# Redesigning a helical minibinder against UPF0235 protein KA112_00265

The target is UPF0235 protein KA112_00265, a bacterial protein; the sequence shown may be one domain of it. The binder is a 90-residue helical minibinder. Every structure and every binding effect below was computed, not measured.

Target sequence: MMLLIVHLTPKASANKIEGWTLNAEGQKVLRVRVTAVPENGKANEALIKLLSKTFHLAKSKIVLIRGETSRIKHFKVDADLTKIIQTTLKE

Starting binder sequence: HNDENLSPEERAELERRLRALMERYMANPAAHLPMIRDYAREYRRLKREGKSEEEIKRALMEMRFEGYNDPEFKEDLIDLVMKVVREMEQ

Predicted starting complex, target first:
Amino acid sequence: MMLLIVHLTPKASANKIEGWTLNAEGQKVLRVRVTAVPENGKANEALIKLLSKTFHLAKSKIVLIRGETSRIKHFKVDADLTKIIQTTLKE
Amino acid sequence: HNDENLSPEERAELERRLRALMERYMANPAAHLPMIRDYAREYRRLKREGKSEEEIKRALMEMRFEGYNDPEFKEDLIDLVMKVVREMEQ
């Protein structure tokens, strides 16, 4: 189980994982853009879909724990590389 | 691995290695996913040829991927892929 901190930019021109940066506390932050609007949880839903696809993790393993209405989001991720490999090899 | 009842020191080392492997994957999944697929394909091919696990690991260690030059991390990834494929084949 690990913490994933995301800086989300909604209403962008494309859905894109931009890469990792460090915040002022030295924590890794993943910068992500989505085309979805921020209203009604649409950007959050698009973000979770993109993270799931990018990391080969089931959506149920990616749980938003802070920042529902903020651009800085904290996810609890049940990341298990054994399961990621299993998922990858079943495709 | 060969012993599920590791000493506390051995368990801590295993956990550090698996965390490092996961962190490397999270930093660049696009680079690692093709490697995982290629290792699994080659494992299955060599297994069908009757090769031992030791022979297969040696062969996988010889495979090259651009920009991947950490032999310890590579070995850990190979060990994990071989374990997963073995378990899926049961």

The binder sits against two neighboring parts of the target. One includes strand residues Met2 and Trp20, helix residues Thr54 and Phe55, and His56 in a loop. The other is a helix running from Leu81 to Lys90, preceded by loop residues Ala79 and Asp80. Much of this surface is greasy, with polar groups around it.

Three binder helices meet it. Helix 1 brings Leu21, Met22, Tyr25 and Met26; helix 2 brings Pro29, Leu33, Ile36, Arg37 and Ala40; helix 4 brings Leu80, Val84 and Met88. In each design below, two replacements were made together on the running best, the strongest predicted binder so far.

1. The first design combined Tyr25His on helix 1 with Ala40Tyr on helix 2. Predicted binding was greatly reduced, so the starting binder remained the running best. Tyr25 had hydrogen-bonded through its side chain to the backbone of target Phe55 and packed on Phe55, Leu81 and Ile84; His25 kept only Leu81. Residue 40 touched target Leu89 before and after. The smaller, more polar histidine probably filled the greasy site less well, though the pair was not separated.

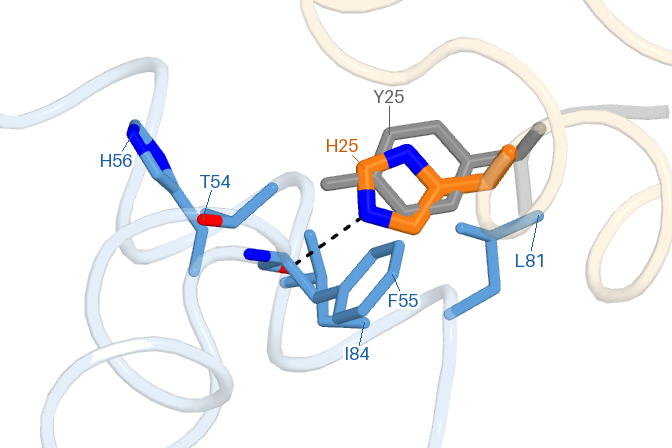
Tyr25His near target residues Thr54, Phe55, His56, Leu81 and Ile84, with the old side chain in gray, the new one in orange and the target in blue. Here and below, any dashes link polar atoms that lie close in one sampled model; a bond that most other predictions lack is treated as absent in the text.

2. Next came Tyr25Phe with Arg37Tyr on helix 2. The pair was predicted to diminish binding severely, and neither replacement was kept. Phe25 still packed on target Leu81 and Ile84 but lost Phe55 and the hydrogen bond to its backbone. Tyr37 gave up Arg37's packing on Thr88 for a marginal touch on Leu89. Phenylalanine lacks tyrosine's hydroxyl, so the missing hydrogen bond is a likely contributor, but Arg37Tyr may also have cost something.

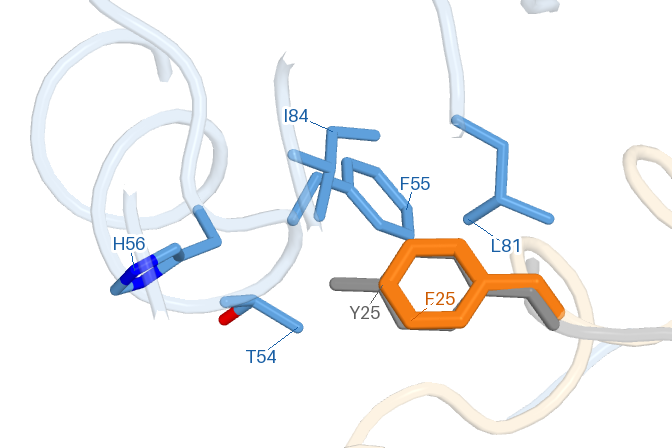
Tyr25Phe, shown with target residues Thr54, Phe55, His56, Leu81 and Ile84.

3. Leu18Glu on helix 1 was paired with His32Ile on helix 2. Predicted binding was improved, and this design became the running best. Neither position made steady contact with the target before or after. Elsewhere, binder Met22 gained packing on Asp80, Leu80 on Thr82 and Met88 on Lys90, while Val84 lost Thr82. These small shifts do not clearly explain the gain, and neither replacement can be credited alone.

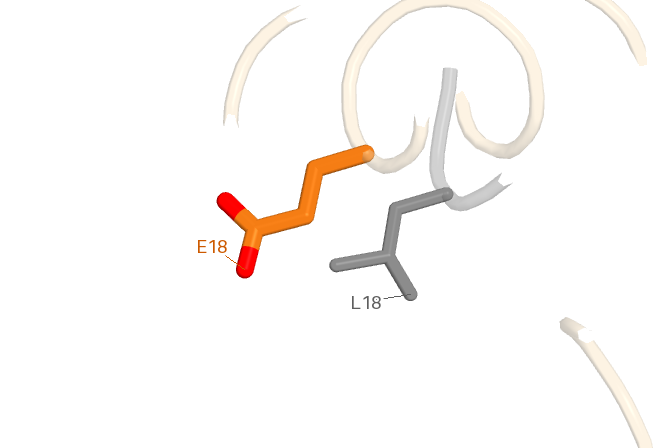
Leu18Glu, at a position with no target residue close enough to be drawn.

4. On that new background, Met22Phe on helix 1 was combined with Glu87Gln on helix 4. Predicted binding fell by a large margin, so the running best stood. Met22 had packed on target Met2, Ala79, Asp80 and Leu81; Phe22 kept all but Asp80. Residue 87 brushed Gln86 in both versions. A rigid aromatic ring may suit this spot less well than methionine's flexible chain, although the paired design does not prove it.

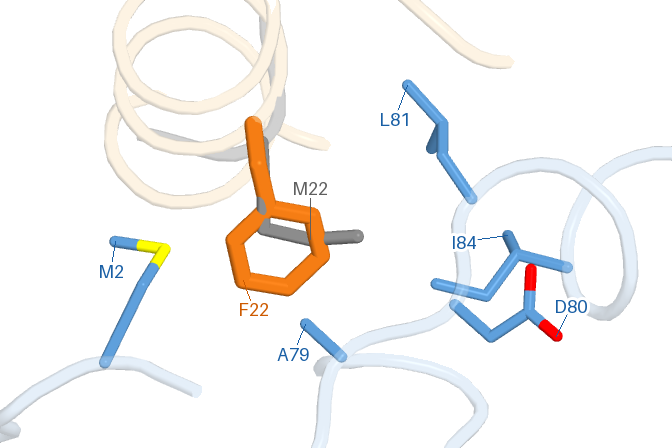
Met22Phe beside target residues Met2, Ala79, Asp80, Leu81 and Ile84.

5. This design joined Pro29Val, at helix 2, to Leu80Met on helix 4. Predicted binding was essentially unchanged, and the running best was retained. Val29 still packed on target Thr54 and Phe55, as Pro29 had. Met80 held on to Leu81 and Thr82 but lost Ile85. All four side chains are nonpolar, which may be why the exchange was tolerated, though one change could have masked the other.

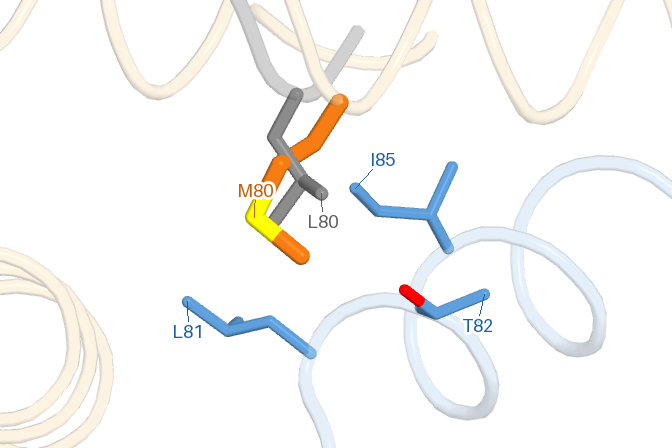
Leu80Met, with target residues Leu81, Thr82 and Ile85 drawn.

6. Leu14Arg on helix 1 and Leu33Asn on helix 2 were introduced together. The pair was predicted to boost binding, and both replacements were carried forward. Residue 14 had no steady target contact in either form. Leu33 had packed on target His56 and Thr88; Asn33 kept Thr88, added a hydrogen bond to it, and let go of His56. A polar side chain can satisfy polar Thr88 in a way leucine cannot, a plausible source of some of the gain.

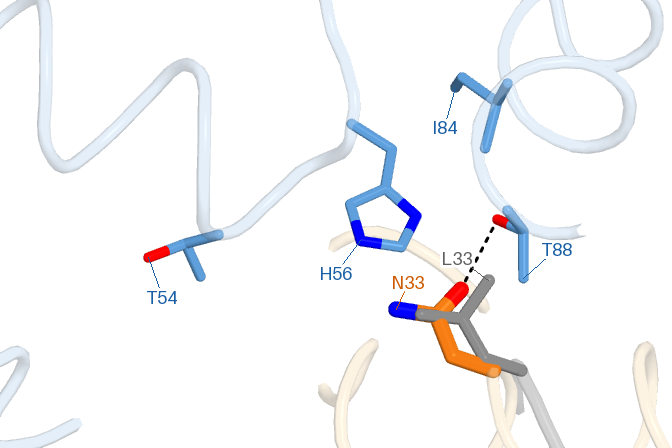
Leu33Asn next to target residues Thr54, His56, Ile84 and Thr88.

7. Glu23Tyr on helix 1 was tested with Met88Asp on helix 4. The result was a large predicted loss, and the running best did not change. Tyr23 gained plenty: packing on target Met2, Trp20 and Lys28, plus a backbone hydrogen bond to Trp20. Yet Tyr25 lost Phe55 and its hydrogen bond there, and Met26 lost its own backbone bond to Trp20. Asp88 gave up the packing on Leu89, as expected when a charged group replaces a greasy one. The two effects cannot be separated.

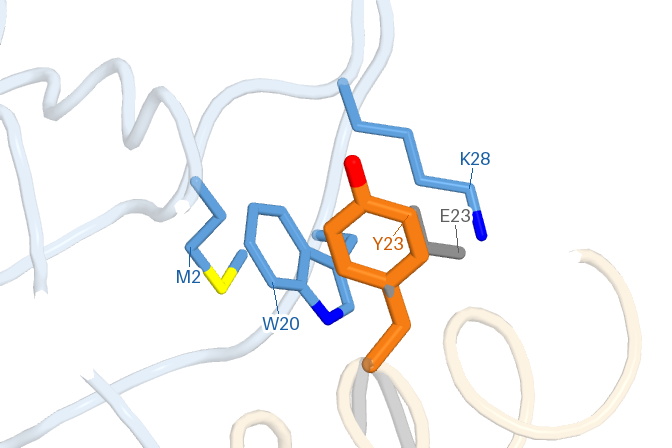
Glu23Tyr near target residues Met2, Trp20 and Lys28, with the old binder laid onto the new pose.

8. Glu23Ala was then combined with Glu72Arg on helix 4. Predicted binding was improved, making this the running best. Glu23 had only grazed target Met2, and Ala23 made no steady contact; residue 72 made none before or after. Binder Met22 also stopped packing on Met2. With no contact gained, the interface does not explain the improvement, and the credit stays shared.

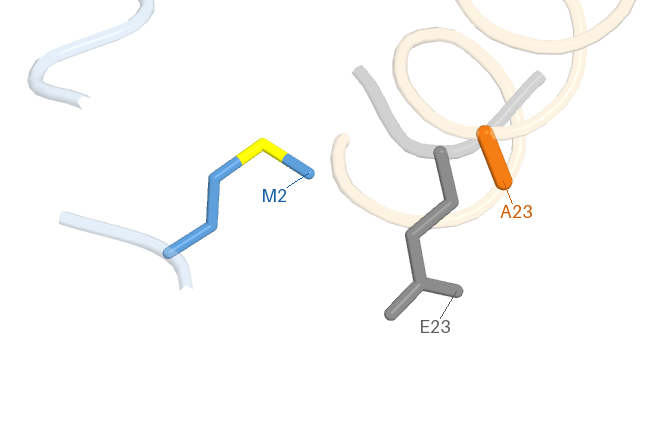
Glu23Ala, with target residue Met2 drawn.

9. Two helix 1 positions changed here: Tyr25Ile and Ala27Lys. Predicted binding was sharply reduced, and the design was set aside. Ile25 barely reached target Leu81, losing Phe55, Ile84 and the side-chain hydrogen bond to Phe55's backbone. Lys27 packed on Trp20, which Ala27 had only grazed, while nearby Pro29 lost Thr54 and Phe55. Isoleucine is greasy but has neither ring nor hydroxyl, which probably hurt; the share due to Ala27Lys is unknown.

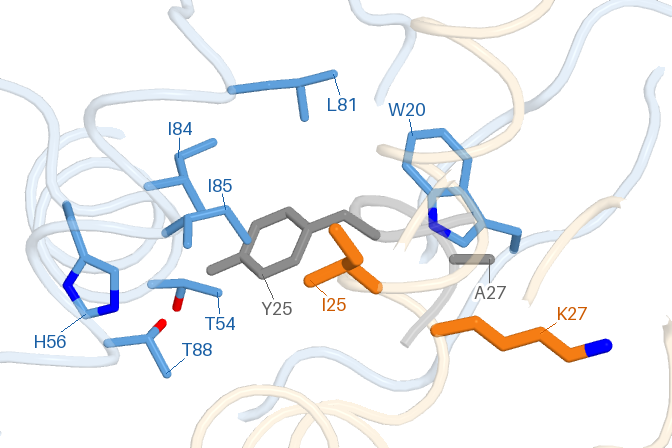
Tyr25Ile and Ala27Lys, with target residues Trp20, Thr54, His56, Leu81, Ile84, Ile85 and Thr88.

10. Ala27Val was paired with Pro29Tyr. Predicted binding was reduced, a plain loss rather than a drastic one, and the running best was kept. Val27 packed on target Lys28, and Tyr29 still covered Thr54 and Phe55. Elsewhere, Leu21 and Met22 lost Leu81, and Asn33 lost its hydrogen bond to Thr88. The added bulk may have disturbed the surrounding fit, but either replacement could be responsible.

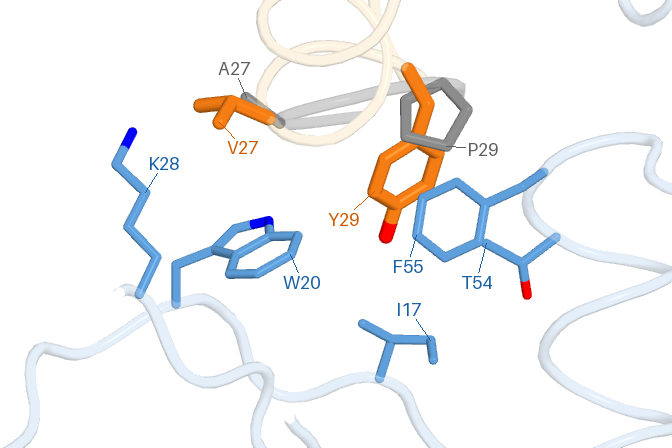
Pro29Tyr and Ala27Val around target residues Ile17, Trp20, Lys28, Thr54 and Phe55.

11. Helix 2 carried both changes in this design, Arg37Tyr and Ala40Met. The pair was predicted to diminish binding greatly, so neither was adopted. Tyr37 lost Arg37's packing on target Thr88 and only skimmed Leu89. Met40 packed on Leu89, just as Ala40 had. The lost Thr88 contact may matter, but the contacts alone do not account for so large a drop.

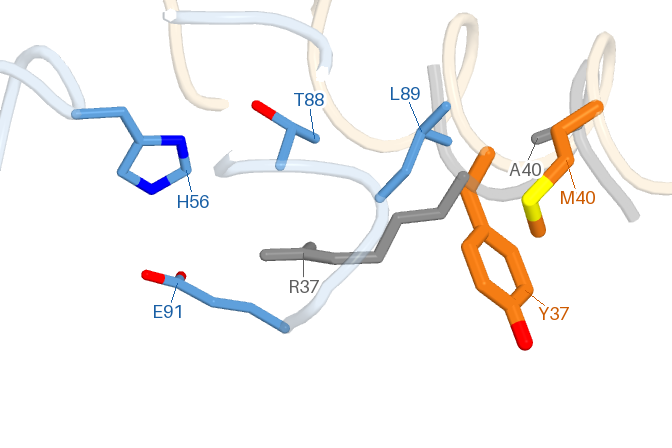
Arg37Tyr and Ala40Met, with target residues His56, Thr88, Leu89 and Glu91 shown.

12. Met22Tyr on helix 1 was combined with Arg37Phe on helix 2. Predicted binding dropped steeply, and the running best remained in place. Tyr22 picked up target Met2 but lost Asp80 and Ile84. Phe37 kept Thr88 and added Leu89, yet Asn33 lost both His56 and its hydrogen bond to Thr88, and Met26 lost its backbone bond to Trp20. An aromatic ring at residue 22 may fit poorly, but Arg37Phe could share the blame.

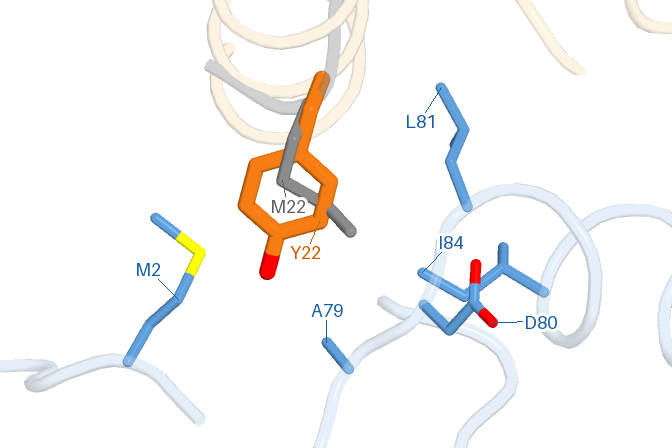
Met22Tyr among target residues Met2, Ala79, Asp80, Leu81 and Ile84.

13. Ala27Arg and Arg37Ile came next. Predicted binding was much reduced, and both were dropped. Arg27 packed on target Lys28, placing two positive charges close together, while Ile37 preserved the packing on Thr88. Charge repulsion at residue 27 is a reasonable suspect, though the design cannot rule out a cost from losing Arg37.

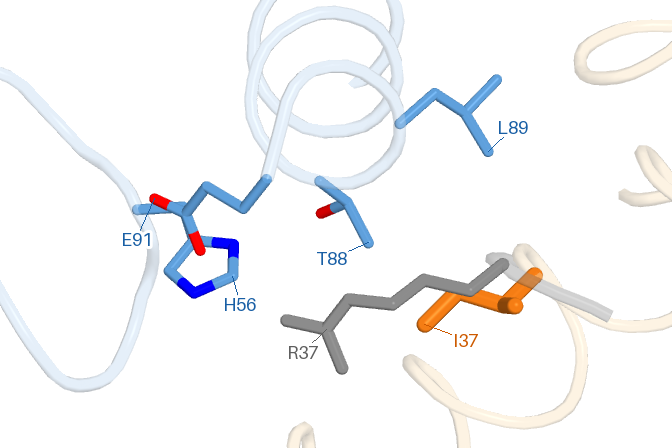
Arg37Ile by target residues His56, Thr88, Leu89 and Glu91.

14. Met26Gln on helix 1 was made with Arg37Gly on helix 2. Predicted binding was far weaker, and the running best was unchanged. Met26 had packed on target Met2 and Phe55 and made a backbone hydrogen bond to Trp20. The model did not settle on a trustworthy arrangement for the new complex, so its contacts cannot be read. Glutamine is more polar than methionine and may suit the greasy patch less, but Arg37Gly changed too.

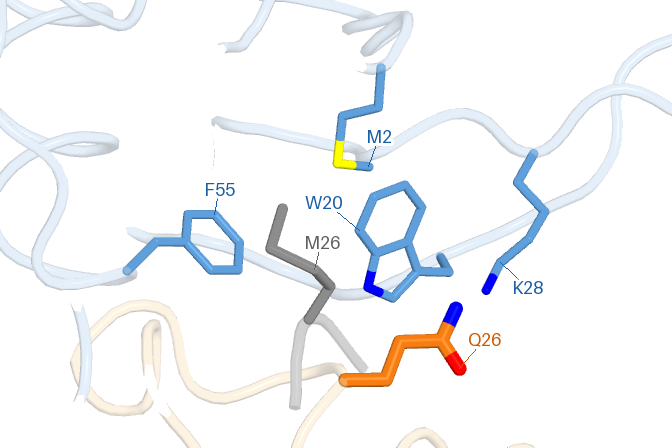
Met26Gln laid onto the earlier design's pose, with target residues Met2, Trp20, Lys28 and Phe55.

15. Leu21Phe on helix 1 was matched with Val84Leu on helix 4. The outcome was a large predicted loss, leaving the running best as it was. Phe21 still packed on target Leu81, and Leu84 kept Thr82 and Ile85 but lost Gln86. Tyr25, though not replaced, lost Leu81 and its hydrogen bond to Phe55's backbone. Extra size at one or both positions may have shifted the helices, but the pair leaves the source open.

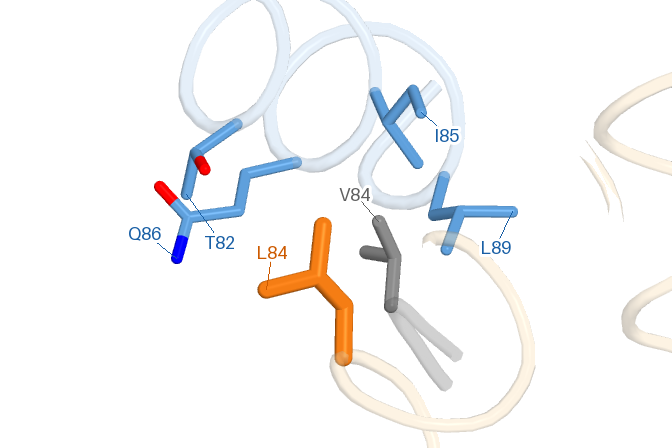
Val84Leu, with target residues Thr82, Ile85, Gln86 and Leu89.

16. Leu21Ile was combined with Arg37Leu. Predicted binding was about the same, so the running best was not replaced. Ile21 kept the packing on target Leu81, and Leu37 kept Thr88 while adding Leu89. Tyr25 lost Leu81, and binder Val81 lost Ile85. Leucine and isoleucine are close in size and greasiness, which may explain the tolerance at residue 21; any offsetting effects are hidden.

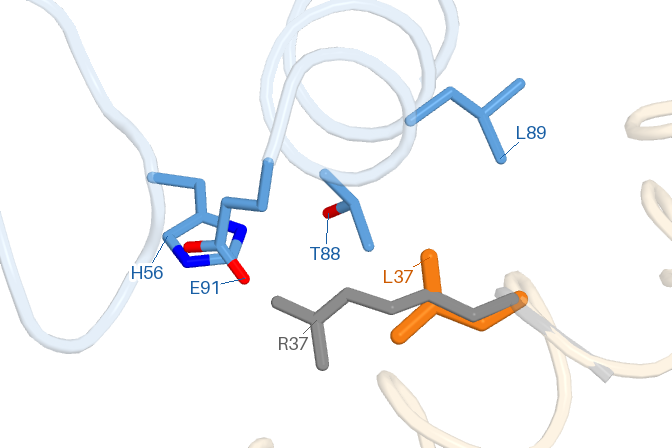
Arg37Leu beside target residues His56, Thr88, Leu89 and Glu91.

The overall best is therefore the design from paragraph 8, carrying Leu14Arg, Leu18Glu, Glu23Ala, His32Ile, Leu33Asn and Glu72Arg. It is predicted to bind far better than the starting binder.

Final binder sequence: HNDENLSPEERAERERRERALMARYMANPAAINPMIRDYAREYRRLKREGKSEEEIKRALMEMRFEGYNDPRFKEDLIDLVMKVVREMEQ

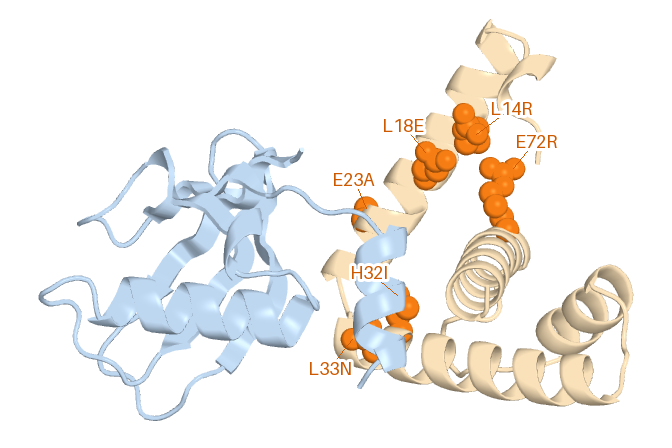
The whole final complex, with the target in pale blue, the binder in pale orange and the side chains that differ from the start as orange spheres.

What does this target want from a binder? The predictions favor keeping tyrosine at residue 25, where it packs on target Phe55, Leu81 and Ile84 and hydrogen-bonds to Phe55's backbone. Histidine, phenylalanine and isoleucine all came with large losses, each alongside a second change. Methionine at 22 and 26 also looks well suited to the greasy surface: phenylalanine and tyrosine at 22, and glutamine at 26, appeared only in much weaker designs.

Facing the target's Leu81 to Lys90 helix, the predictions favor modest nonpolar side chains at 21, 80 and 84, and a greasy one at 88 rather than aspartate. Asparagine at 33 suits polar Thr88. Residue 37 is less clear: arginine works and leucine was tolerated, while tyrosine, phenylalanine, isoleucine and glycine appeared only in much weaker pairs.

Small alanines at 27 and 40 look safest, since every larger replacement tried there accompanied a loss; near Lys28, added positive charge is a particular risk. Proline or valine is reasonable at 29, with tyrosine doubtful. Finally, more contact is not automatically better: Tyr23 gained several in a design that fared far worse, while changes at positions without steady target contact accompanied predicted gains. Because replacements came in pairs, these are leanings, not isolated effects.